# Fitting a nanobody to hydroxymethylglutaryl-CoA reductase

Let's begin with the surface our binder covers. The target is a hydroxymethylglutaryl-CoA reductase sequence from Chloroflexota, possibly a single domain of the protein. The patch combines a short helix near the N terminus with neighbouring loops, and it offers hydrophobic side chains, exposed backbone and a few charges.

Here is the target: MPTMIPTFLLKKLYVKGSFKNTANGFELALQNTLAPGTLLGFSPLKLDGRDIPLDHILIIVNDAPPRRASEISLASPSPFPLNGKVTLRVEDQPLTPGAHRVTVEVNTKEAGTLKIDAEDSIE

And here is our starting nanobody, 117 residues long: EVQLVESGGGLVQPGGSLTLSCAASGFTISTYNMAWYRQAPGKKRELVAFIRLDGSGDYMDSVKGRFTISRDNAKNSVYLQMNSLRAEDTAVYYCAAIPGLLSSFSWGQGTLVTVSS

Co-folded model of the target and the binder:
């Protein structure tokens, strides 16, 4: 049922305060507080309306080795366990101080496509 | 066999209150997130309230402040306290256990809530 996961729950996946700059860009975190799942792929990530190519995004599930978002597919899926943390490490310009919006669109085996809007500030 | 049994529905005046109960058997709710859904005539089933393993809850906007979801793992039960009921709350209410992503549900039988003057 495509309407079984309402937007107000999807917004809770974003770990508030997790925007931070890294040596090669920035990162943010999601935590799966809903249900165990399987990631089958991503759409290009949006930063303040601008698309970021999947080849520039590393997906880190808990302590597992990083994988490129472009490598996650039906043939090579990624687990997204209950209470698991997914870090999206983005190779791009660092975030400027202030408010930013990142949109993560992911295809899942169990619930289809999920669209997660992360809105937060960085100092 | 896995079973979810909803109860506590009925006819109530606008502004009134009801407590819905959901008794689980055949599994223990302590390792599952739980939710209440509702379905009004001619409308799609919608999530009303969601409660996590740690007892924290989230609500759809139209019921926030009026409804409270709770769980009692020792009694293997989930509750929905509904206050300040309105006509638009009229629906069949369903309890659900969330063993996978929300698309993989174990539905209960439902309990009818009618809010009418």
């Amino acid at each position: 049922m495509p309407t079984m996961i309402p937007t107000f729950l999807l917004k809770k996946l974003y770990v508030k305060g997790s925007f931070k700059n890294t040596a090669n860009g920035f990162e943010l975190a999601l935590q799966n507080t809903l249900a165990p799942g399987t990631l089958l792929g991503f759409s290009p990530l949006k930063l303040d309306g601008r698309d970021i190519p999947l080849d520039h995004i590393l997906i880190i599930v808990n302590d597992a080795p990083p994988r490129r978002a472009s490598e996650i597919s039906l043939a090579s899926p990624s687990p997204f366990p209950l209470n698991g943390k997914v870090t999206l490490r983005v190779e791009d310009q660092p975030l400027t101080p202030g408010a930013h919006r990142v949109t993560v669109e992911v295809n899942t085996k169990e619930a289809g496509t999920l669209k997660i809007d992360a809105e937060d500030s960085i100092e | 066999e896995v079973q979810l049994v909803e109860s506590g529905g009925g006819l109530v005046q606008p502004g009134g209150s009801l407590t819905l109960s959901c008794a689980a058997s055949g599994f223990t709710i302590s390792t599952y997130n739980m939710a209440w859904y509702r379905q009004a005539p001619g409308k799609k089933r919608e999530l009303v309230a969601f409660i996590r393993l740690d007892g924290s809850g989230d609500y759809m906007d139209s019921v926030k402040g009026r409804f409270t979801i709770s769980r009692d793992n020792a009694k293997n039960s989930v509750y929905l306290q509904m206050n300040s009921l309105r006509a638009e709350d009229t629906a069949v209410y369903y309890c659900a256990a969330i063993p996978g992503l929300l698309s993989s549900f174990s539905w209960g039988q439902g309990t009818l809530v009618t809010v009418s003057s």

Numbering runs sequentially along each chain and follows no antibody scheme. Every structure and binding outcome here is a computed prediction, and none has been measured.

At the start, the binder's Leu47, Phe50, Asp58 and Met60 gather around the target's helix, while its Tyr37 and Trp107 meet target Met4. Binder Asn33 and Arg52 engage the loop carrying target Thr33, and the binder's third variable loop, CDR3, contributes Leu101 and Leu102. Each variant is made from the best design so far, which we'll call the working design, and compared with it.

## 1. L101T

Carrying L101T, the binder is predicted to attach far less firmly. Its Leu101 rests against target Glu110 and Ala111, whereas the threonine variant has no reliable placement. Threonine is shorter and more polar, so it probably fits this spot poorly. We keep leucine.

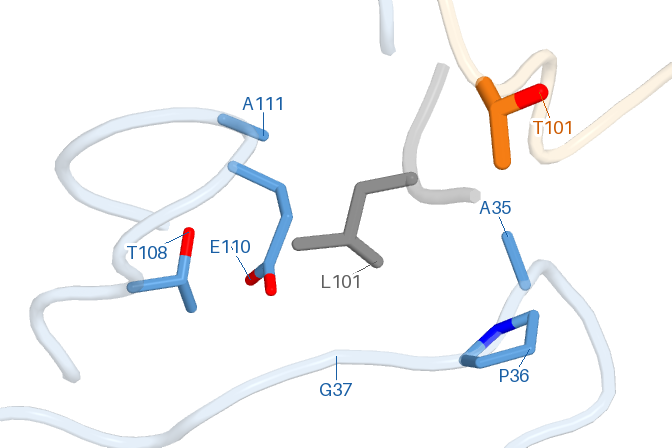
L101T laid onto the earlier pose near target Glu110 and Ala111, with the old side chain gray, the new one orange and target residues blue. Throughout, dashed lines are the polar contacts of just the one model drawn; the description keeps to bonds found in a majority of the models.

## 2. F50Y, D58T and F105Y

With F50Y, D58T and F105Y introduced, predicted affinity falls sharply. Binder Phe50 lies against target Leu9 and Leu34. Binder Asp58 meets target Phe8 and Leu9 and forms a salt bridge with Lys12, while the binder's Phe105 makes no lasting contact. The variant cannot be placed with confidence. A hydroxyl among leucines and a lost charge are both suspects.

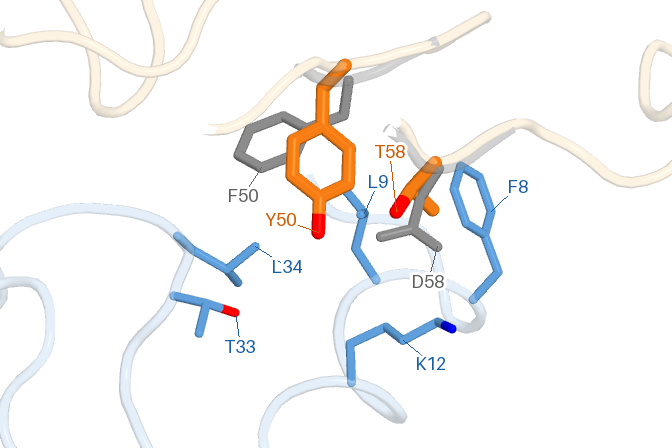
F50Y and D58T laid onto the earlier pose, beside target Leu9, Lys12 and Leu34.

## 3. S104V

If S104V is tested, it is expected to come out far ahead of the working design. Yet neither serine nor valine steadily touches the target, so direct contact doesn't explain the gain. Elsewhere, binder Leu101 picks up target Leu34, and binder Asp58 lets go of target Leu9. Perhaps valine, which branches close to the backbone, favors a useful CDR3 shape. We carry S104V forward.

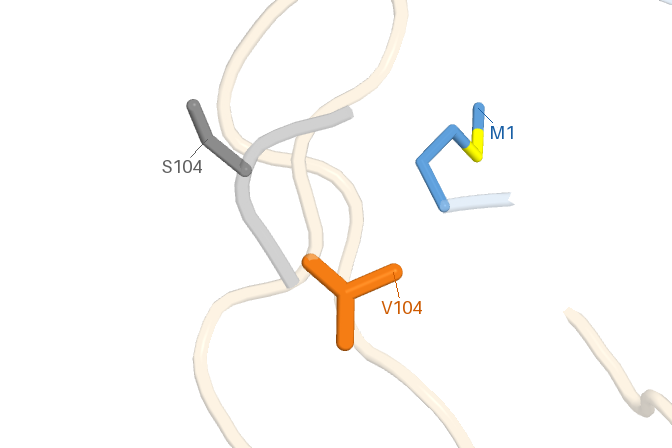
S104V near target Met1, with the old binder laid onto the new pose.

## 4. D58Y, L101M and L102M

If D58Y, L101M and L102M were made, binding would be expected to suffer badly. Binder Leu101 now nestles against target Leu34, Ala35, Gly37 and Thr108, with a backbone hydrogen bond to Pro36. Binder Leu102 covers target Thr3, Met4, Ile5 and Ala111. The variant makes both side chains more flexible, removes the charge facing target Lys12, and has no dependable pose. We can't separate those effects.

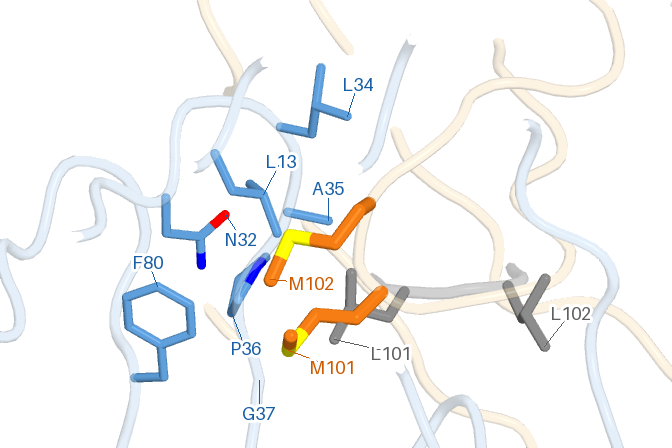
L101M and L102M, with target Leu34, Ala35, Pro36 and Gly37.

## 5. L101I

L101I versus the working design: a large predicted advantage to the working design. Leucine's fit along target Leu34 to Gly37 gives way to an uncertain placement. Isoleucine is the same size and similarly hydrophobic, but branches nearer the backbone, so shape seems to matter in this version of the loop.

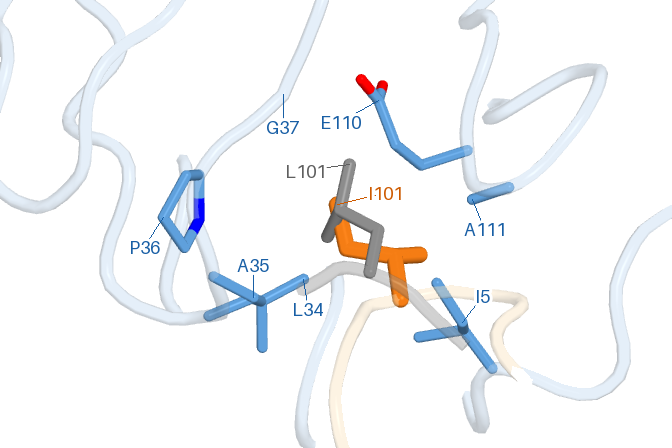
L101I beside target Leu34, Ala35, Pro36 and Gly37.

## 6. F50Y and I98V

We evaluate F50Y with I98V, and the pair greatly hurts modelled binding. No convincing complex emerges. Binder Ile98 only grazes target Leu34 and Ala35, while binder Phe50 sits against target Leu9 and Leu34. Tyrosine's hydroxyl may be unwelcome there, though shortening residue 98 could also unsettle CDR3.

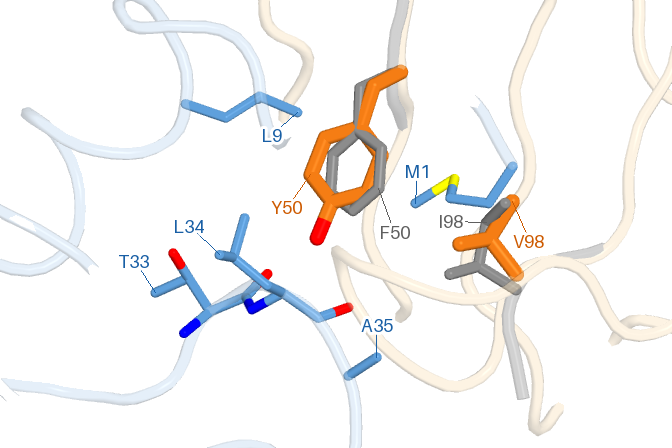
F50Y and I98V laid onto the earlier pose, near target Leu9, Leu34 and Ala35.

## 7. L102G

Carrying L102G, the binder is expected to hold on much less firmly. Glycine removes the side chain that covers target Thr3 to Ile5 and Ala111, and it loosens the backbone. Either effect could explain why no clear pose remains. Our working design still carries S104V alone.

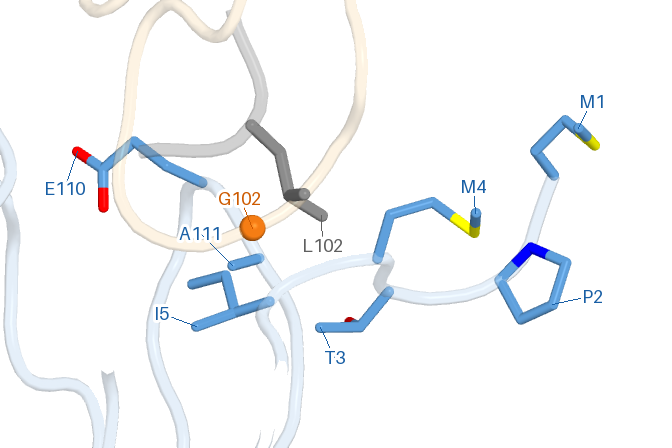
L102G with target Thr3, Met4, Ile5 and Ala111.

## 8. P99L and L102G

With P99L and L102G introduced, predicted affinity rises. Binder Gly102 gives up leucine's contacts and just brushes target Glu110. Binder Leu99 skims target Pro36, much as proline did. The gains lie elsewhere: binder Arg52 hydrogen-bonds to target Thr33, and binder Leu101 reaches target Phe80.

Notice that L102G alone was very costly, so P99L makes the difference in its company. Removing proline's ring may let the loop settle differently. Both replacements go forward.

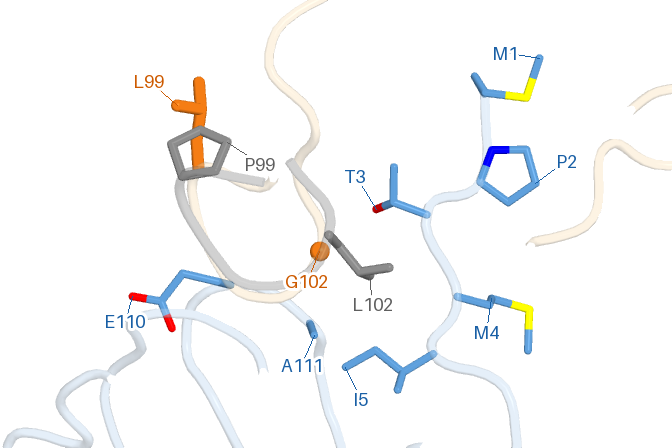
P99L and L102G, with target Met1 to Ile5, Glu110 and Ala111.

## 9. N33T and L101I

If N33T and L101I are tested together, they are predicted to finish far behind the working design. Binder Asn33, in CDR1, hydrogen-bonds to the backbone of target Thr33 and Leu34. Binder Leu101 lies against target Ala35, Gly37, Phe80 and Thr108. The variant has no trustworthy placement, perhaps because both holds on this target loop change at once.

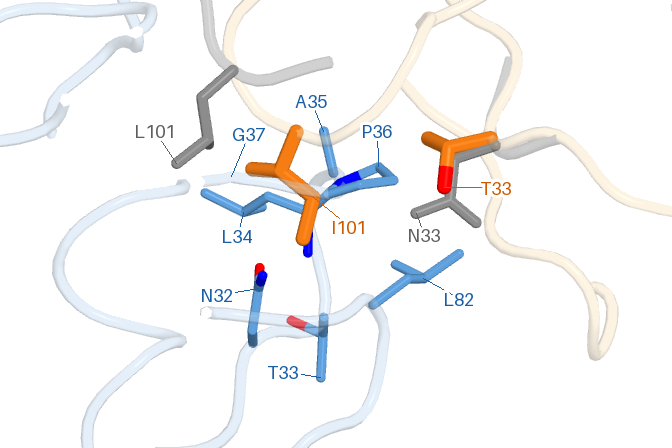
N33T and L101I laid onto the earlier pose, along target Thr33 to Gly37.

## 10. N33S and G57A

If N33S and G57A were made, the prediction is that binding would be compromised. Binder Ser33 loses asparagine's hydrogen bonds and only brushes target Leu34, probably because it is shorter. Binder residue 57 has no steady contact in either form. Meanwhile, binder Arg52 loses its bond to target Thr33, and binder Leu101 trades target Thr108 for Ile5.

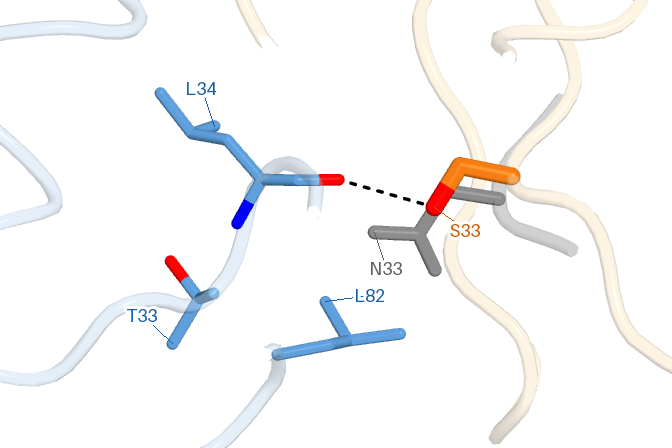
N33S beside target Thr33, Leu34 and Leu82.

## 11. L101I

L101I versus the current working design: the computed advantage goes to the working design. Isoleucine keeps the backbone bond to target Pro36 and still meets Ala35 and Phe80, but exchanges Gly37 and Thr108 for Ala111. Binder Arg52 also loses its bond to target Thr33. This loop seems to accommodate isoleucine better than the earlier one, though still at a cost.

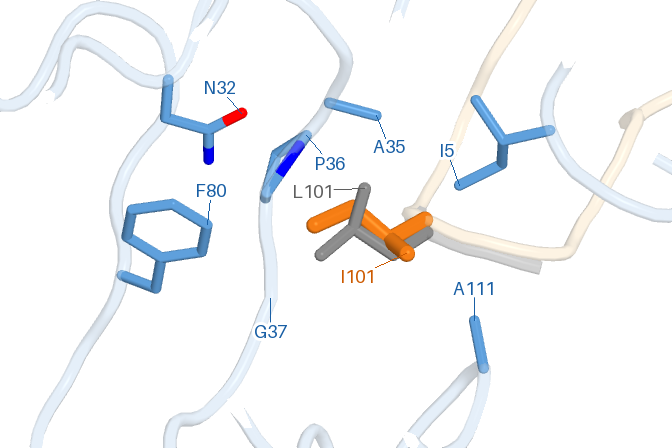
L101I among target Ala35, Pro36, Phe80 and Ala111.

## 12. N33E, L99I and S103N

We evaluate N33E, L99I and S103N, which together severely hurt predicted binding and leave the pose unresolved. Binder Leu99 only skims target Pro36, and binder Ser103 has no steady partner. Suspicion therefore falls on N33E, since glutamate's charged side chain cannot donate hydrogen bonds to the target backbone as asparagine can. That replacement isn't isolated, however.

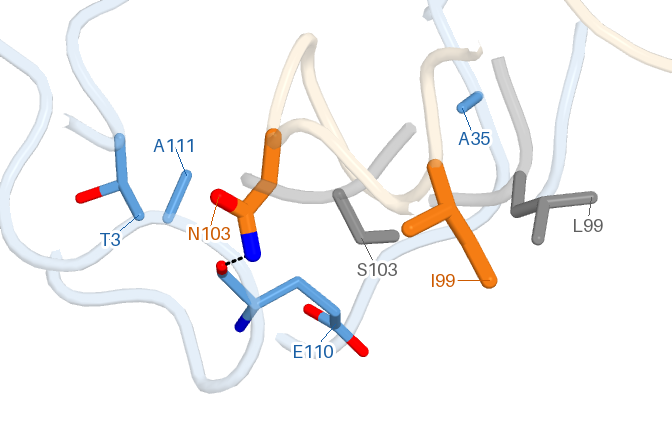
L99I and S103N, with target Thr3, Ala35, Glu110 and Ala111.

## 13. D58Y and G102N

Carrying D58Y and G102N, the binder is predicted to attach far more weakly, and no reliable complex appears. Tyrosine removes the salt bridge to target Lys12 and adds bulk beside Phe8 and Leu9. Asparagine may also restrict the binder's loop where glycine brushed target Glu110.

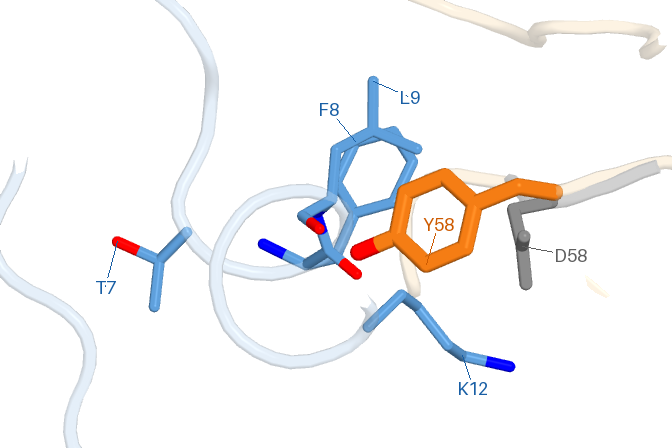
D58Y laid onto the earlier pose, beside target Phe8, Leu9 and Lys12.

## 14. T28S, G102P and V104G

With T28S, G102P and V104G introduced, computed affinity drops steeply. Binder Pro102 grazes target Lys109 as well as Glu110, while binder residues 28 and 104 still lack steady contacts. The whole binder shifts: its Tyr37 and Trp107 gain target Met4, but its Arg52 leaves target Thr33 and its Met60 leaves target Phe8. Stiffening one CDR3 position and loosening another plausibly disturbs the loop.

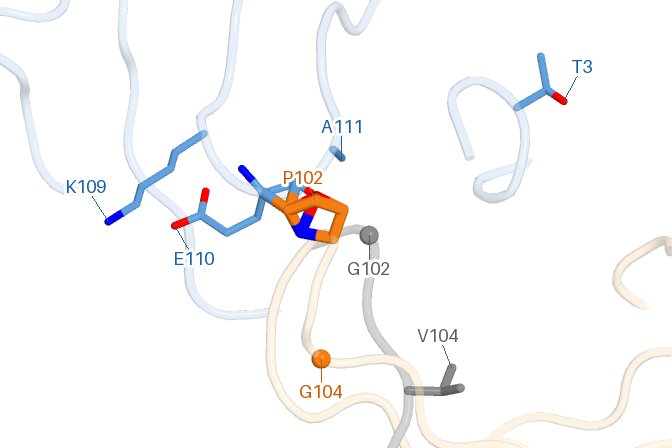
G102P and V104G, with target Thr3, Lys109, Glu110 and Ala111.

## 15. N33T

If N33T is tested alone, it is expected to trail the working design by a wide margin. Where asparagine bonded to the backbone of target Thr33 and Leu34, threonine yields no credible pose. Here the loss belongs to a single replacement, and it suggests that a short hydroxyl side chain cannot match the amide's reach and geometry.

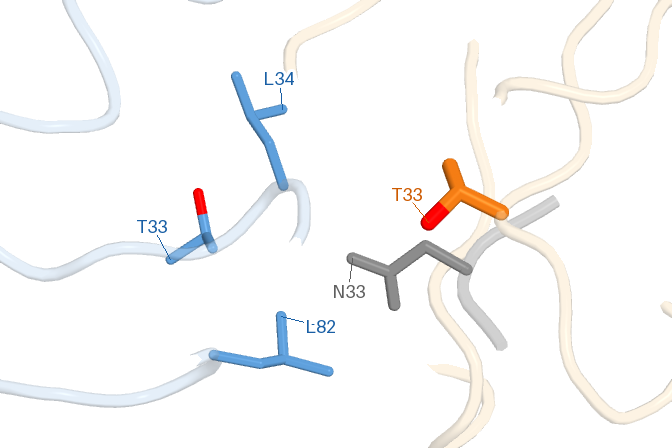
N33T beside target Thr33, Leu34 and Leu82.

## 16. F50S and L53Y

If F50S and L53Y were made, predicted binding would be badly compromised, with the placement left in doubt. Serine strips away the ring that covers target Leu9 and Leu34, and tyrosine enlarges a CDR2 residue that lightly touches target Leu82 and Asn83. Lost hydrophobic contact seems the likelier cause, but either could contribute.

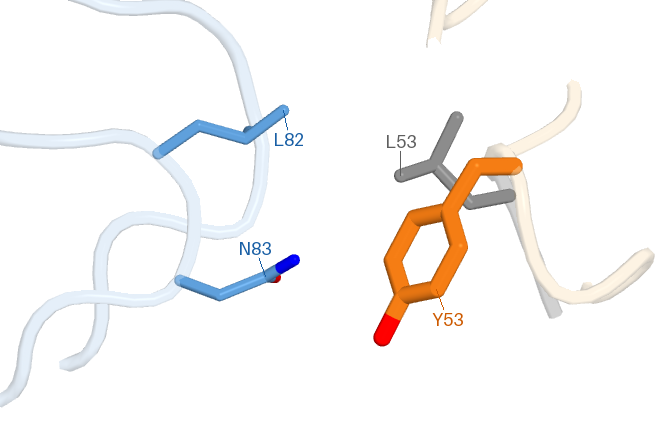
L53Y laid onto the earlier pose, near target Leu82 and Asn83.

## 17. N33S and S103G

N33S with S103G versus the working design: prediction strongly favors the working design. Binder Ser33 bonds to the backbone of target Leu34 but misses Thr33, and binder Gly103 newly grazes target Glu110 and Ala111. The pose moves. Binder Tyr37 gains target Met4, but binder Leu47 loses target Phe8, and binder Arg52 leaves target Thr33 and sits near Lys12, where the positive charges probably repel.

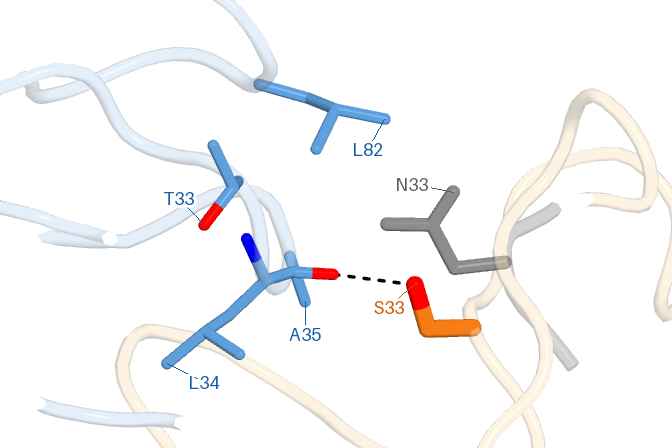
N33S with target Thr33, Leu34, Ala35 and Leu82.

## 18. T28S, G100T and L101I

We evaluate T28S, G100T and L101I, which together help predicted binding. Binder Gly100 only skimmed target Ala35 and Pro36, whereas threonine leans on target Glu110 and forms a backbone hydrogen bond with Met1. Binder Ile101 keeps target Ala35, Gly37, Thr108 and the Pro36 bond, swapping Phe80 for Ala111. Binder Ser28 makes no steady contact, and binder Arg52 loses a hydrogen bond to target Thr33.

Since L101I alone was unfavorable, its companions evidently compensate. The contacts point to G100T, though no variant isolates it. We keep all three.

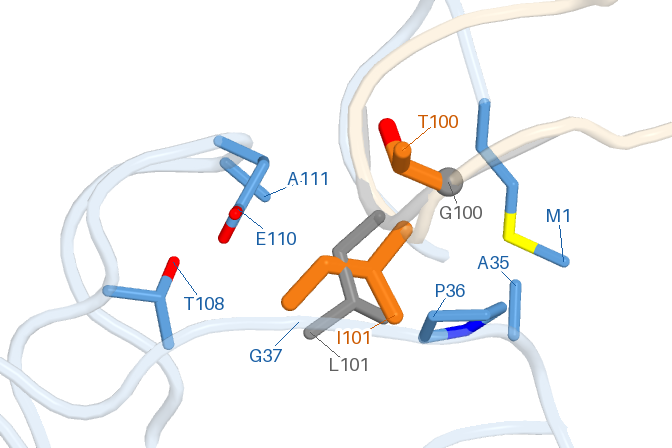
G100T and L101I among target Met1, Pro36, Thr108, Glu110 and Ala111.

## 19. F50Y, D58S and S103G

Carrying F50Y, D58S and S103G, the binder is expected to grip far less firmly, and it has no settled pose. Binder Phe50 now touches target Met1 as well as Leu9 and Leu34, a greasy setting for a hydroxyl. D58S removes the salt bridge to target Lys12, and S103G may loosen a backbone that now bonds to target Met1. Any of these could be responsible, and we keep none.

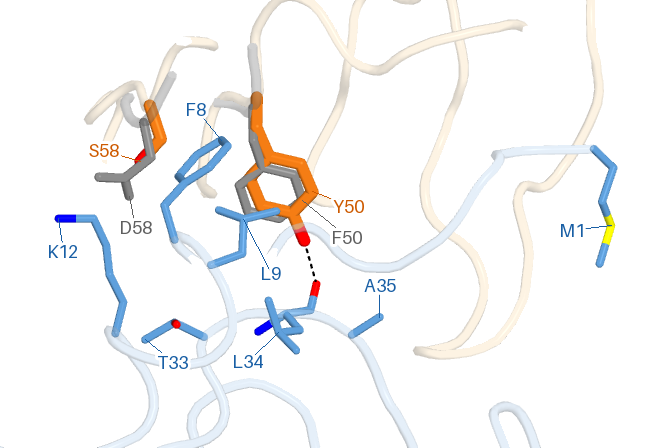
F50Y and D58S, with target Met1, Leu9, Lys12 and Leu34.

## The resulting design and what this target wants

The best design overall is variant 18, which carries T28S, P99L, G100T, L101I, L102G and S104V. It is predicted to bind far better than the start, and its interface is modelled with confidence.

Here is its sequence: EVQLVESGGGLVQPGGSLTLSCAASGFSISTYNMAWYRQAPGKKRELVAFIRLDGSGDYMDSVKGRFTISRDNAKNSVYLQMNSLRAEDTAVYYCAAILTIGSVFSWGQGTLVTVSS

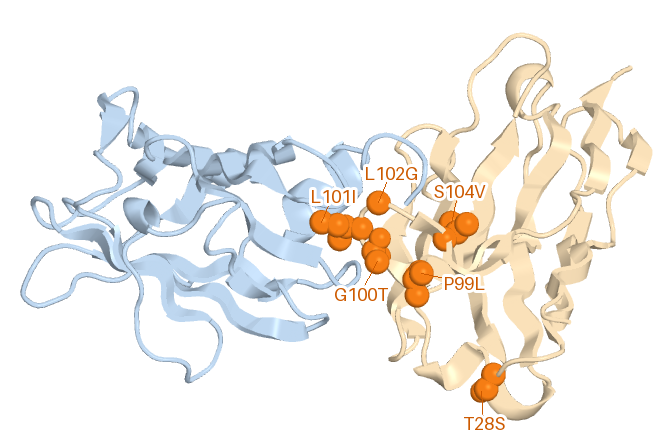
The whole final complex, with the target pale blue, the binder pale orange and side chains that differ from the start as orange spheres.

So what do the predictions favor? Against the target's helix, they favor the binder's hydrophobic Leu47, Phe50 and Met60, with its negatively charged Asp58 facing target Lys12. Along the backbone of target Thr33 and Leu34, they favor hydrogen-bond donors with enough reach, here binder Asn33 and Arg52.

In CDR3, they favor a branched hydrophobic residue at 101, its backbone bonded to target Pro36: leucine, or isoleucine alongside T28S and G100T. The target's N terminus is also held, with binder Ile98, Thr100 and Ser103 meeting target Met1, and binder Tyr37, Val104 and Trp107 offering nonpolar surface to target Pro2.

The predictions argue against threonine at binder position 33 or 101. Every variant that changes binder Asn33, Phe50 or Asp58 falls behind, although the latter two are never changed alone. Above all, avoid treating CDR3 positions as independent: glycine at 102 is favored only when leucine replaces proline at 99.